# Fitting a nanobody to the helices of a bacteriohemerythrin

A helical surface that mixes greasy side chains with charged ones poses an awkward chemical problem. Covering the hydrocarbon is favorable, but it can also strip water from neighboring charges, which then need new partners. The site on this bacteriohemerythrin from *Methyloversatilis* was such a surface.

The target sequence: MSALTLKPEHVLGLPPMDDIHHEFMRLLAALDDAPDAGQLPVLDALLAHTEAHFAQEDVWMDASDFPPMHCHRGEHERVLEVLHEVRRLAAGGDHGIVRTLVRELPQWFEHHASTMDTVLAEHIAATGYIAETTLDGLVTT

The starting binder, a 115-residue nanobody: QLQLVESGGGLVQAGGSMRLSCAASRNVEDYYVGWHRQAPGKQRELVAKIISQSTDYADSVKGRFTISRDNTKNTVYLQMNSLKVEDTAVYYCAAWGILGTNSYWGQGTQVTVSS

Backbone model:
């Protein structure tokens, strides 16, 4: 049973973003728990969630005129490229690459949340922009 | 800390073969390990990389170079066949995480292909 969860120090105080981050960690924990034969469906769910997650942040960054938006989006695009490559290798039978992802992605997330997402959440608060989840599939209801 | 040490470089005639080794100070199974090369006046370029069960090669070396790994020795190899003068470069071993957050580099080994 995976111990992966959203740590209290990574809760940003912006509920729609925090809810998305909780779901991200739930899916990553599910991937950690998946047997080799069950990896792909969970990886697909994580990938779909992550695409929607980053697209939602793009909406918020654009609507709030977030100054470093291009750097934030660039990091998101880089990570999605990695996730798509992992998915391609996993589809070819490489179960080990998926376990590597489960070990590496939490570290990336913790750094990203504590740096780039924190700056975005502070910007949203400072500008008074009302961030709402507008895309489907970001949280389990 | 991860340390990488290259060996096996030197002088070889065109058409010949050479094998480079990259010895890692600890297990690198979770890392991309790859070979980059830098010819004089050129940008460093990725030549070959290996992660888990997967390998990938630059177009310029496909069919001539083979990257492989012996996890019991924490060593990655580059077998270079049908060498050409344009393969002359300093070859660097590198290791990096799949998310690119940590990267480690060896000191480089010179490969010189004479006509």
């Amino acid at each position: 049973m995976s111990a992966l969860t959203l740590k209290p120090e990574h809760v940003l105080g912006l509920p729609p973003m925090d809810d998305i981050h909780h779901e991200f960690m739930r899916l990553l924990a599910a991937l950690d728990d998946a047997p080799d034969a069950g990896q792909l469906p969970v990886l697909d769910a994580l990938l779909a969630h992550t695409e929607a997650h980053f697209a939602q942040e793009d909406v918020w960054m654009d609507a709030s005129d977030f100054p470093p938006m291009h750097c934030h989006r660039g990091e998101h695009e880089r990570v999605l490229e990695v996730l798509h490559e992992v998915r391609r290798l996993a589809a070819g039978g490489d179960h080990g690459i998926v376990r590597t992802l489960v070990r590496e992605l939490p570290q990336w997330f913790e750094h990203h949340a504590s740096t780039m997402d924190t700056v975005l959440a502070e910007h949203i608060a400072a500008t008074g922009y009302i961030a709402e989840t507008t895309l489907d599939g970001l949280v389990t209801t | 800390q991860l340390q990488l040490v290259e060996s096996g470089g030197g002088l070889v005639q065109a058409g010949g073969s050479m094998r480079l080794s990259c010895a890692a100070s600890r297990n690198v199974e979770d890392y991309y390990v790859g070979w980059h090369r830098q010819a004089p006046g050129k940008q460093r370029e990725l030549v070959a990389k290996i992660i888990s069960q997967s390998t990938d090669y630059a177009d310029s070396v496909k069919g001539r170079f083979t990257i492989s790994r012996d996890n019991t020795k924490n060593t990655v190899y580059l077998q270079m066949n049908s060498l050409k003068v344009e393969d002359t470069a300093v070859y660097y071993c590198a290791a990096w995480g799949i998310l690119g957050t940590n990267s480690y580099w060896g000191q480089g080994t010179q490969v010189t292909v004479s006509s």

Every structure and binding outcome here came from computation, not experiment. A script chose the substitutions, and each mutant was built on and compared with the best design so far, the incumbent. Numbering runs sequentially along each chain rather than following an antibody scheme.

## Y32A and S54T

Binder Tyr32, in the first binding loop (CDR1), grazed target Glu85, while Ser54 in CDR2 rested against target Leu89. With Y32A and S54T in place, the binder was predicted to bind about as well, and the incumbent stayed.

Ala32 had no lasting contact, and Thr54 only brushed Leu89. CDR3 gained hydrogen bonds to target Glu104, while binder Asp30 and Ile51 lost contacts, so gains and losses may have canceled.

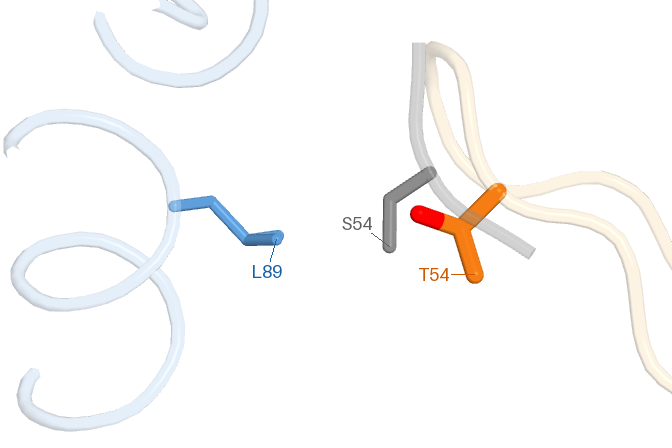
S54T beside target Leu89, with the old side chain gray, the new one orange and the target blue. Only one of the repeated predictions is pictured each time, with dashes for its possible hydrogen bonds; only those that persist from model to model count as bonds in the text.

## I98W and G100V

In CDR3, Ile98 nestled among target Val82, Thr100, Leu101 and Glu104, and Gly100 skimmed target Arg78. For binding, enlarging them to tryptophan and valine was predicted to be highly detrimental.

No reliable bound arrangement emerged. The indole may have been too bulky, but the valine's part could not be separated out.

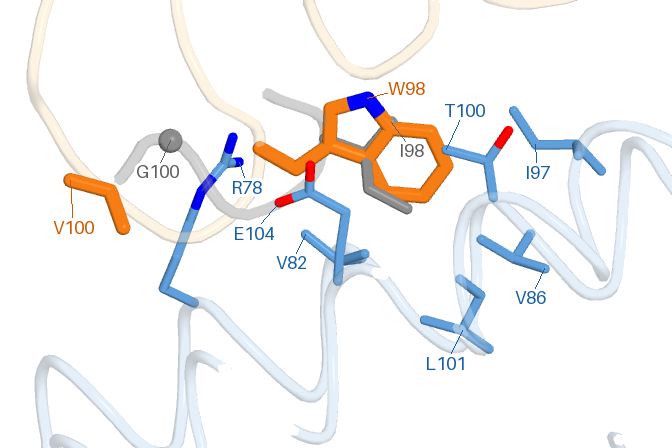
I98W and G100V among target residues including Arg78, Val82, Leu101 and Glu104.

## G100D

This mutant put aspartate in place of binder Gly100, at the fringe of target Arg78. The takeaway for G100D: predicted binding improved, and the mutant became the incumbent.

Asp100 still only grazed Arg78. Attraction between their opposite charges may have helped, though no salt bridge appeared to explain the gain.

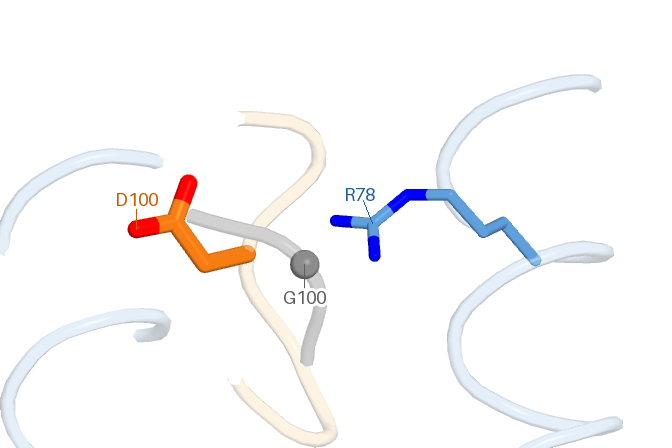
G100D near target Arg78.

## I51L and L99I

Binder Ile51 leaned on target Ile97. Binder Leu99 touched target Val79, Val82, Glu104, Leu105 and Trp108, with a backbone hydrogen bond to Arg78. With each exchanged for its isomer, the nanobody was expected to bind far worse.

Leu51 still met Ile97, whereas Ile99 lost Val79. New hydrogen bonds formed, but binder Ser52 and Gln53 stopped packing against target Ile97 and Asp94, respectively. The altered branching may have unsettled CDR2, through either substitution or both.

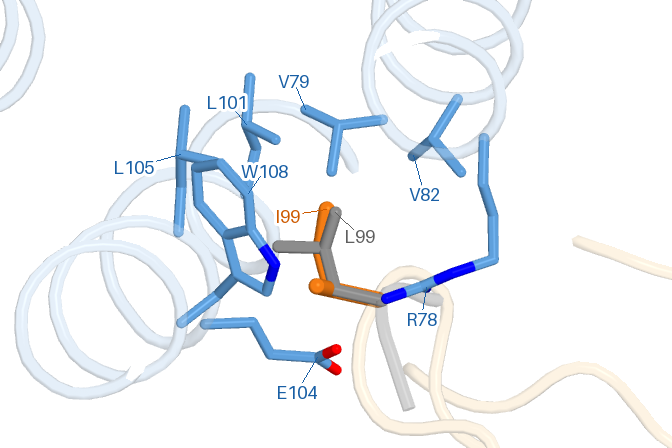
L99I among target residues including Val79, Val82, Leu105 and Trp108.

## I98L and D100W

Leucine replaced binder Ile98, which lay against the target patch around Val82 and Leu101, and tryptophan replaced Asp100, just within reach of target Arg78. For modelled binding, the pair was strongly detrimental.

Leu98 reached target Val86, and Trp100 covered target Arg78, Val79 and Val82. Yet binder Ser52 and Gln53 again lost packing, suggesting that extra contact in CDR3 came at CDR2's expense.

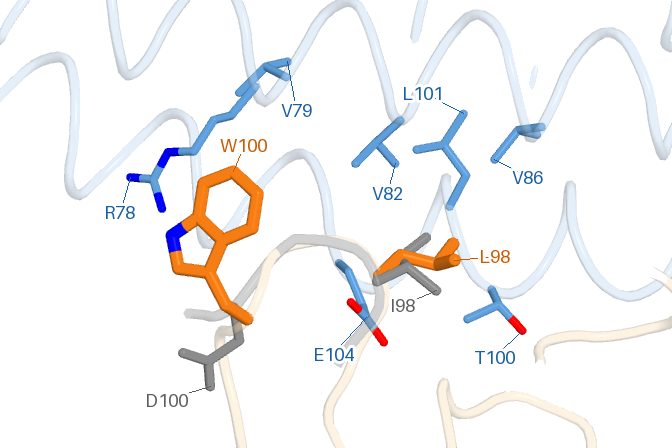
I98L and D100W with target residues including Arg78, Val79, Val82 and Val86.

## E29Q and L99V

Glu29 in CDR1 lightly touched target Thr100 and Arg103, while binder Leu99 spanned the patch from target Val79 to Trp108. The takeaway for E29Q with L99V: computed binding held steady, so the incumbent remained.

Gln29 stayed peripheral. Val99 kept the backbone bond to target Arg78 and contact with Glu104 and Trp108, but gave up Val79, Val82 and Leu105. Binder Ile98 also lost some packing. The contacts did not explain why this cost so little.

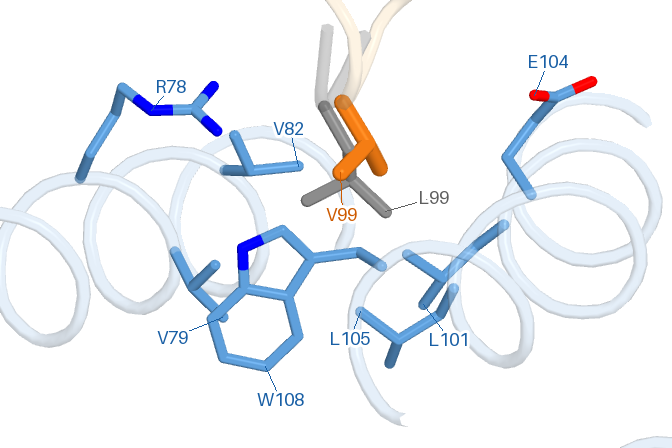
L99V facing target residues including Arg78, Glu104 and Trp108.

## S52R and I98T

Binder Ser52 hydrogen-bonded to target Asp94 and the backbone of Ile97, and binder Ile98 sat against the patch around target Val82. With S52R and I98T in place, predicted binding was far weaker.

The mutant could not be placed with confidence. Arginine plausibly crowded the serine's niche, and threonine brought a hydroxyl to a largely greasy surface; either could have been responsible.

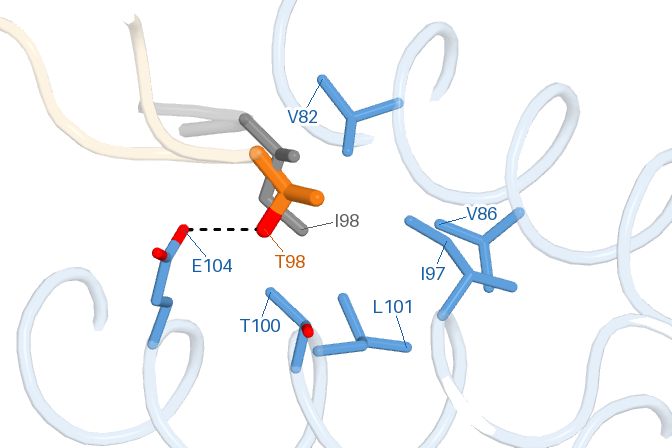
I98T among target residues including Val82, Thr100, Leu101 and Glu104.

## I51V and Q53E

In CDR2, Ile51 touched target Ile97, while Gln53 lay against target Asp94 and made a backbone hydrogen bond to it. For binding, I51V with Q53E was predicted to be beneficial, and both were carried forward alongside G100D.

Both positions kept their contacts, and binder Ser54 gained a backbone hydrogen bond to Asp94. Better seating of the loop may have outweighed the repulsion between Glu53 and Asp94, though neither substitution was tested alone.

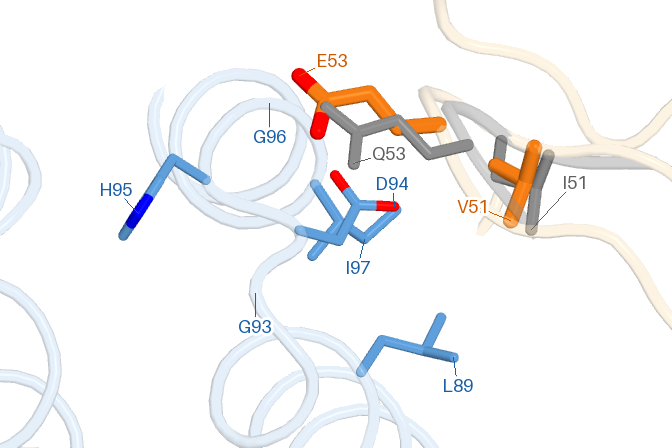
I51V and Q53E beside target Leu89 and the stretch from Gly93 to Ile97.

## S52L and S54A

Both binder serines hydrogen-bonded to target Asp94; Ser52 also engaged target Ile97, and Ser54 touched target Leu89. The takeaway for S52L with S54A: predicted binding deteriorated sharply.

No dependable complex was found. Removing both hydroxyls probably dismantled the network around the aspartate, and leucine may have added crowding.

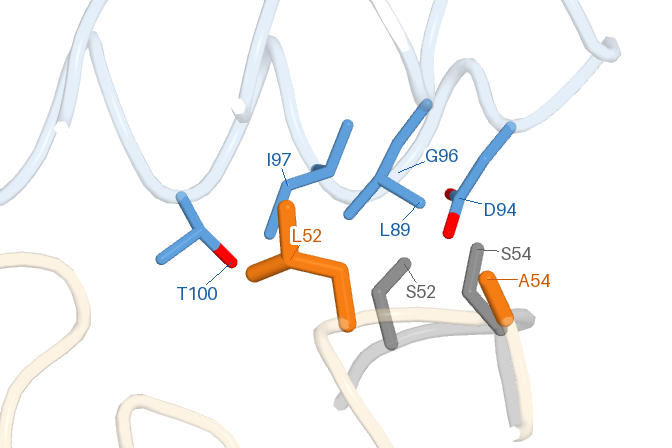
S52L and S54A laid onto the earlier design's pose, near target Leu89, Asp94 and Ile97.

## D100G

Binder Asp100, still in glancing contact with target Arg78, was returned to glycine. With D100G in place, the binder was expected to bind about the same, and the incumbent kept its aspartate.

Gly100 also grazed Arg78, although binder Thr101 no longer rested on that arginine. The aspartate's earlier advantage apparently depended on the surrounding sequence.

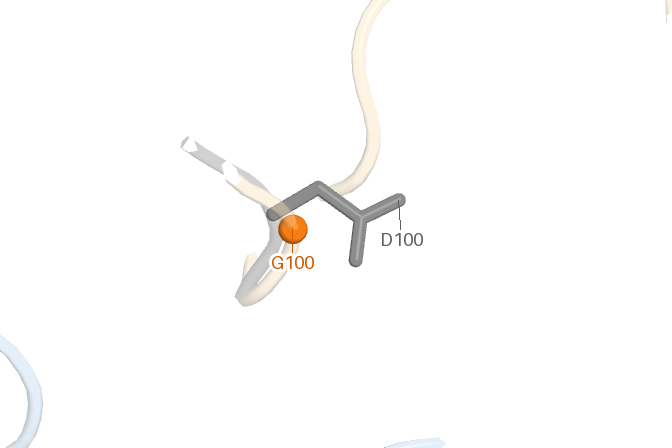
D100G, with no target residue close enough to be drawn.

## D30Q and E53Y

Asp30 in CDR1 formed a salt bridge with target Arg103 and a hydrogen bond with target Thr100, while binder Glu53 sat against target Asp94. For binding, D30Q with E53Y was computed to be severely detrimental.

Gln30 kept only its packing against Thr100. Tyr53 instead hydrogen-bonded to the target backbone at Arg88, Leu89 and Gly92, and binder Val51 and Ser52 let go of target Ile97. The new bonds seemingly could not repay a lost salt bridge and a displaced CDR2.

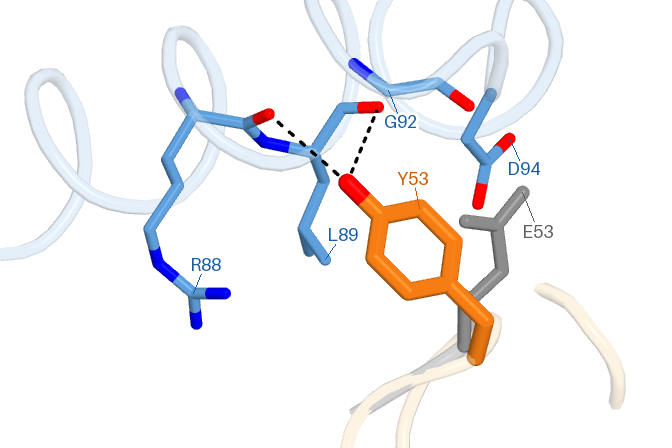
E53Y near target Arg88, Leu89, Gly92 and Asp94, with the old binder laid onto the new pose.

## G97R and D100G

Gly97 in CDR3 had no consistent partner, and binder Asp100 skimmed target Arg78. The takeaway for G97R with D100G: modelled binding improved, making this mutant the incumbent.

Arg97 formed a salt bridge with target Glu104, while Gly100 remained marginal. Because D100G alone had been neutral on the same background, the arginine likely supplied the gain by pairing with a carboxylate beside the hydrophobic patch.

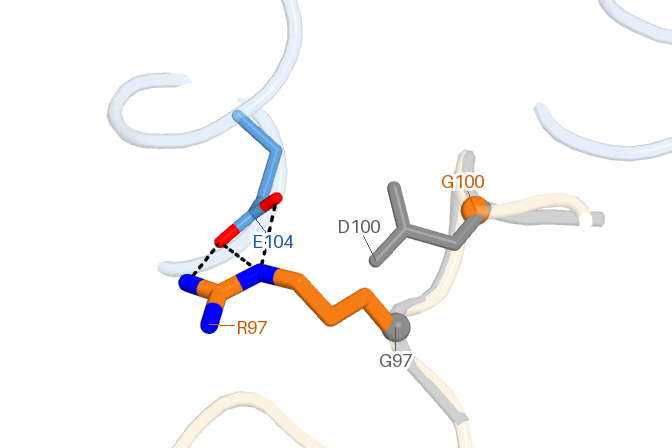
G97R and D100G with target Glu104.

## S52K and G100D

Lysine replaced binder Ser52, the hydrogen-bond partner of target Asp94 and Ile97, and aspartate replaced Gly100 near target Arg78. With both in place, the nanobody was predicted to bind far worse.

Its position on the target became uncertain. Aspartate had been tolerated before, so lysine was the likelier cause. Although its charge complemented Asp94, it probably did not fit, much as arginine and leucine may not have.

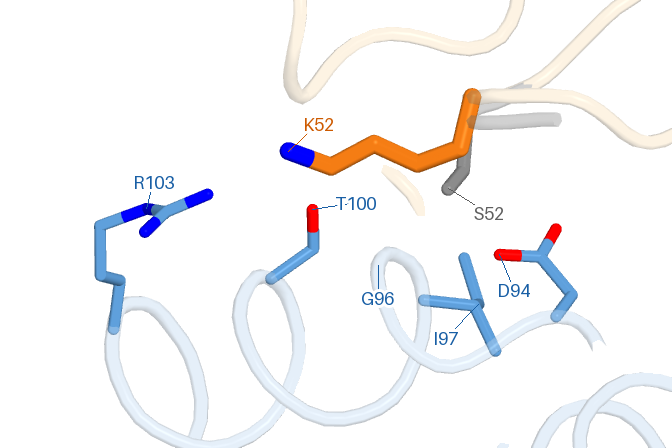
S52K laid onto the earlier design's pose, near target Asp94, Gly96 and Ile97.

## R97G and I98L

Binder Arg97 paired with target Glu104, and neighboring Ile98 touched target Val82, Thr100, Leu101 and Glu104. For predicted binding, R97G with I98L was very detrimental.

The salt bridge vanished. Leu98 again reached target Val86 and made a backbone bond to Glu104, while binder Glu53 lost its backbone bond and packing with target Asp94. Both mutants containing I98L thus shed CDR2 contacts, hinting that side-chain shape here affected the other loop.

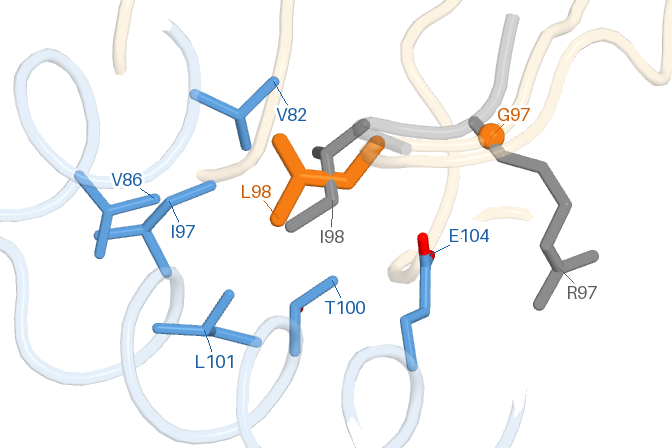
R97G and I98L among target residues including Val82, Val86 and Glu104.

## D30N

Binder Asp30 lay against target Thr100 and Arg103, hydrogen-bonding to the first and forming a salt bridge with the second. Asparagine offered a similar shape without the charge. The takeaway for D30N: computed binding deteriorated.

Asn30 hydrogen-bonded to both residues but lost the salt bridge and packing with Arg103. The charge pair was apparently worth more than relief from repulsion by nearby target Glu104.

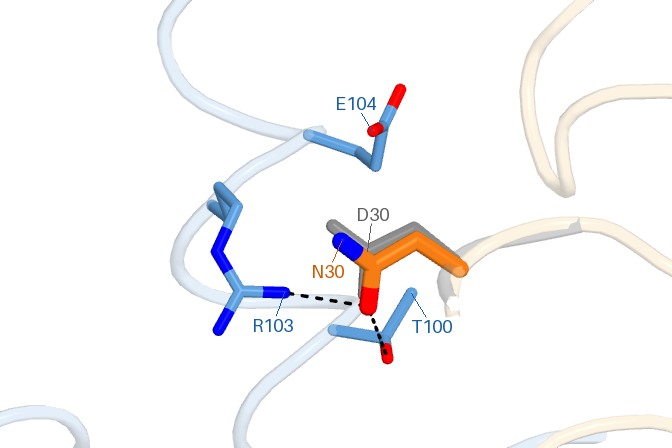
D30N beside target Thr100, Arg103 and Glu104.

## The final design: I51V, Q53E and G97R

The best design carried these three substitutions, with binder position 100 back at glycine. It was predicted to bind far better than the start, and its interface was modelled with confidence.

Its sequence: QLQLVESGGGLVQAGGSMRLSCAASRNVEDYYVGWHRQAPGKQRELVAKIVSESTDYADSVKGRFTISRDNTKNTVYLQMNSLKVEDTAVYYCAAWRILGTNSYWGQGTQVTVSS

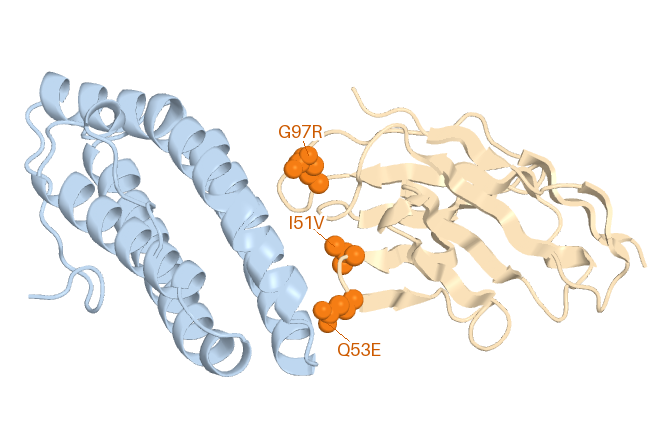
The final complex, with the target pale blue, the binder pale orange and side chains that differ from the start as orange spheres.

## What this target wants from a binder

In CDR3, the predictions favored aliphatic side chains against the target's Val79, Val82, Leu101 and Leu105. Binder Ile98 looked best left alone: every mutant replacing it fared far worse, though each carried a second substitution. Leu99 was less clear-cut, since a pair containing valine held steady and one containing isoleucine fell sharply. Binder position 100 accepted glycine or aspartate.

In CDR2, they favored small hydrogen-bonding residues, Ser52 and Ser54, at target Asp94, with Val51 against target Ile97 and Glu53 alongside. Around the greasy patch, they favored two charge pairs: binder Asp30 with target Arg103, and binder Arg97 with target Glu104.

The predictions argued against large side chains at binder position 52, against neutralizing Asp30, and against gaining new contacts at the price of CDR2's hold on target Asp94 and Ile97.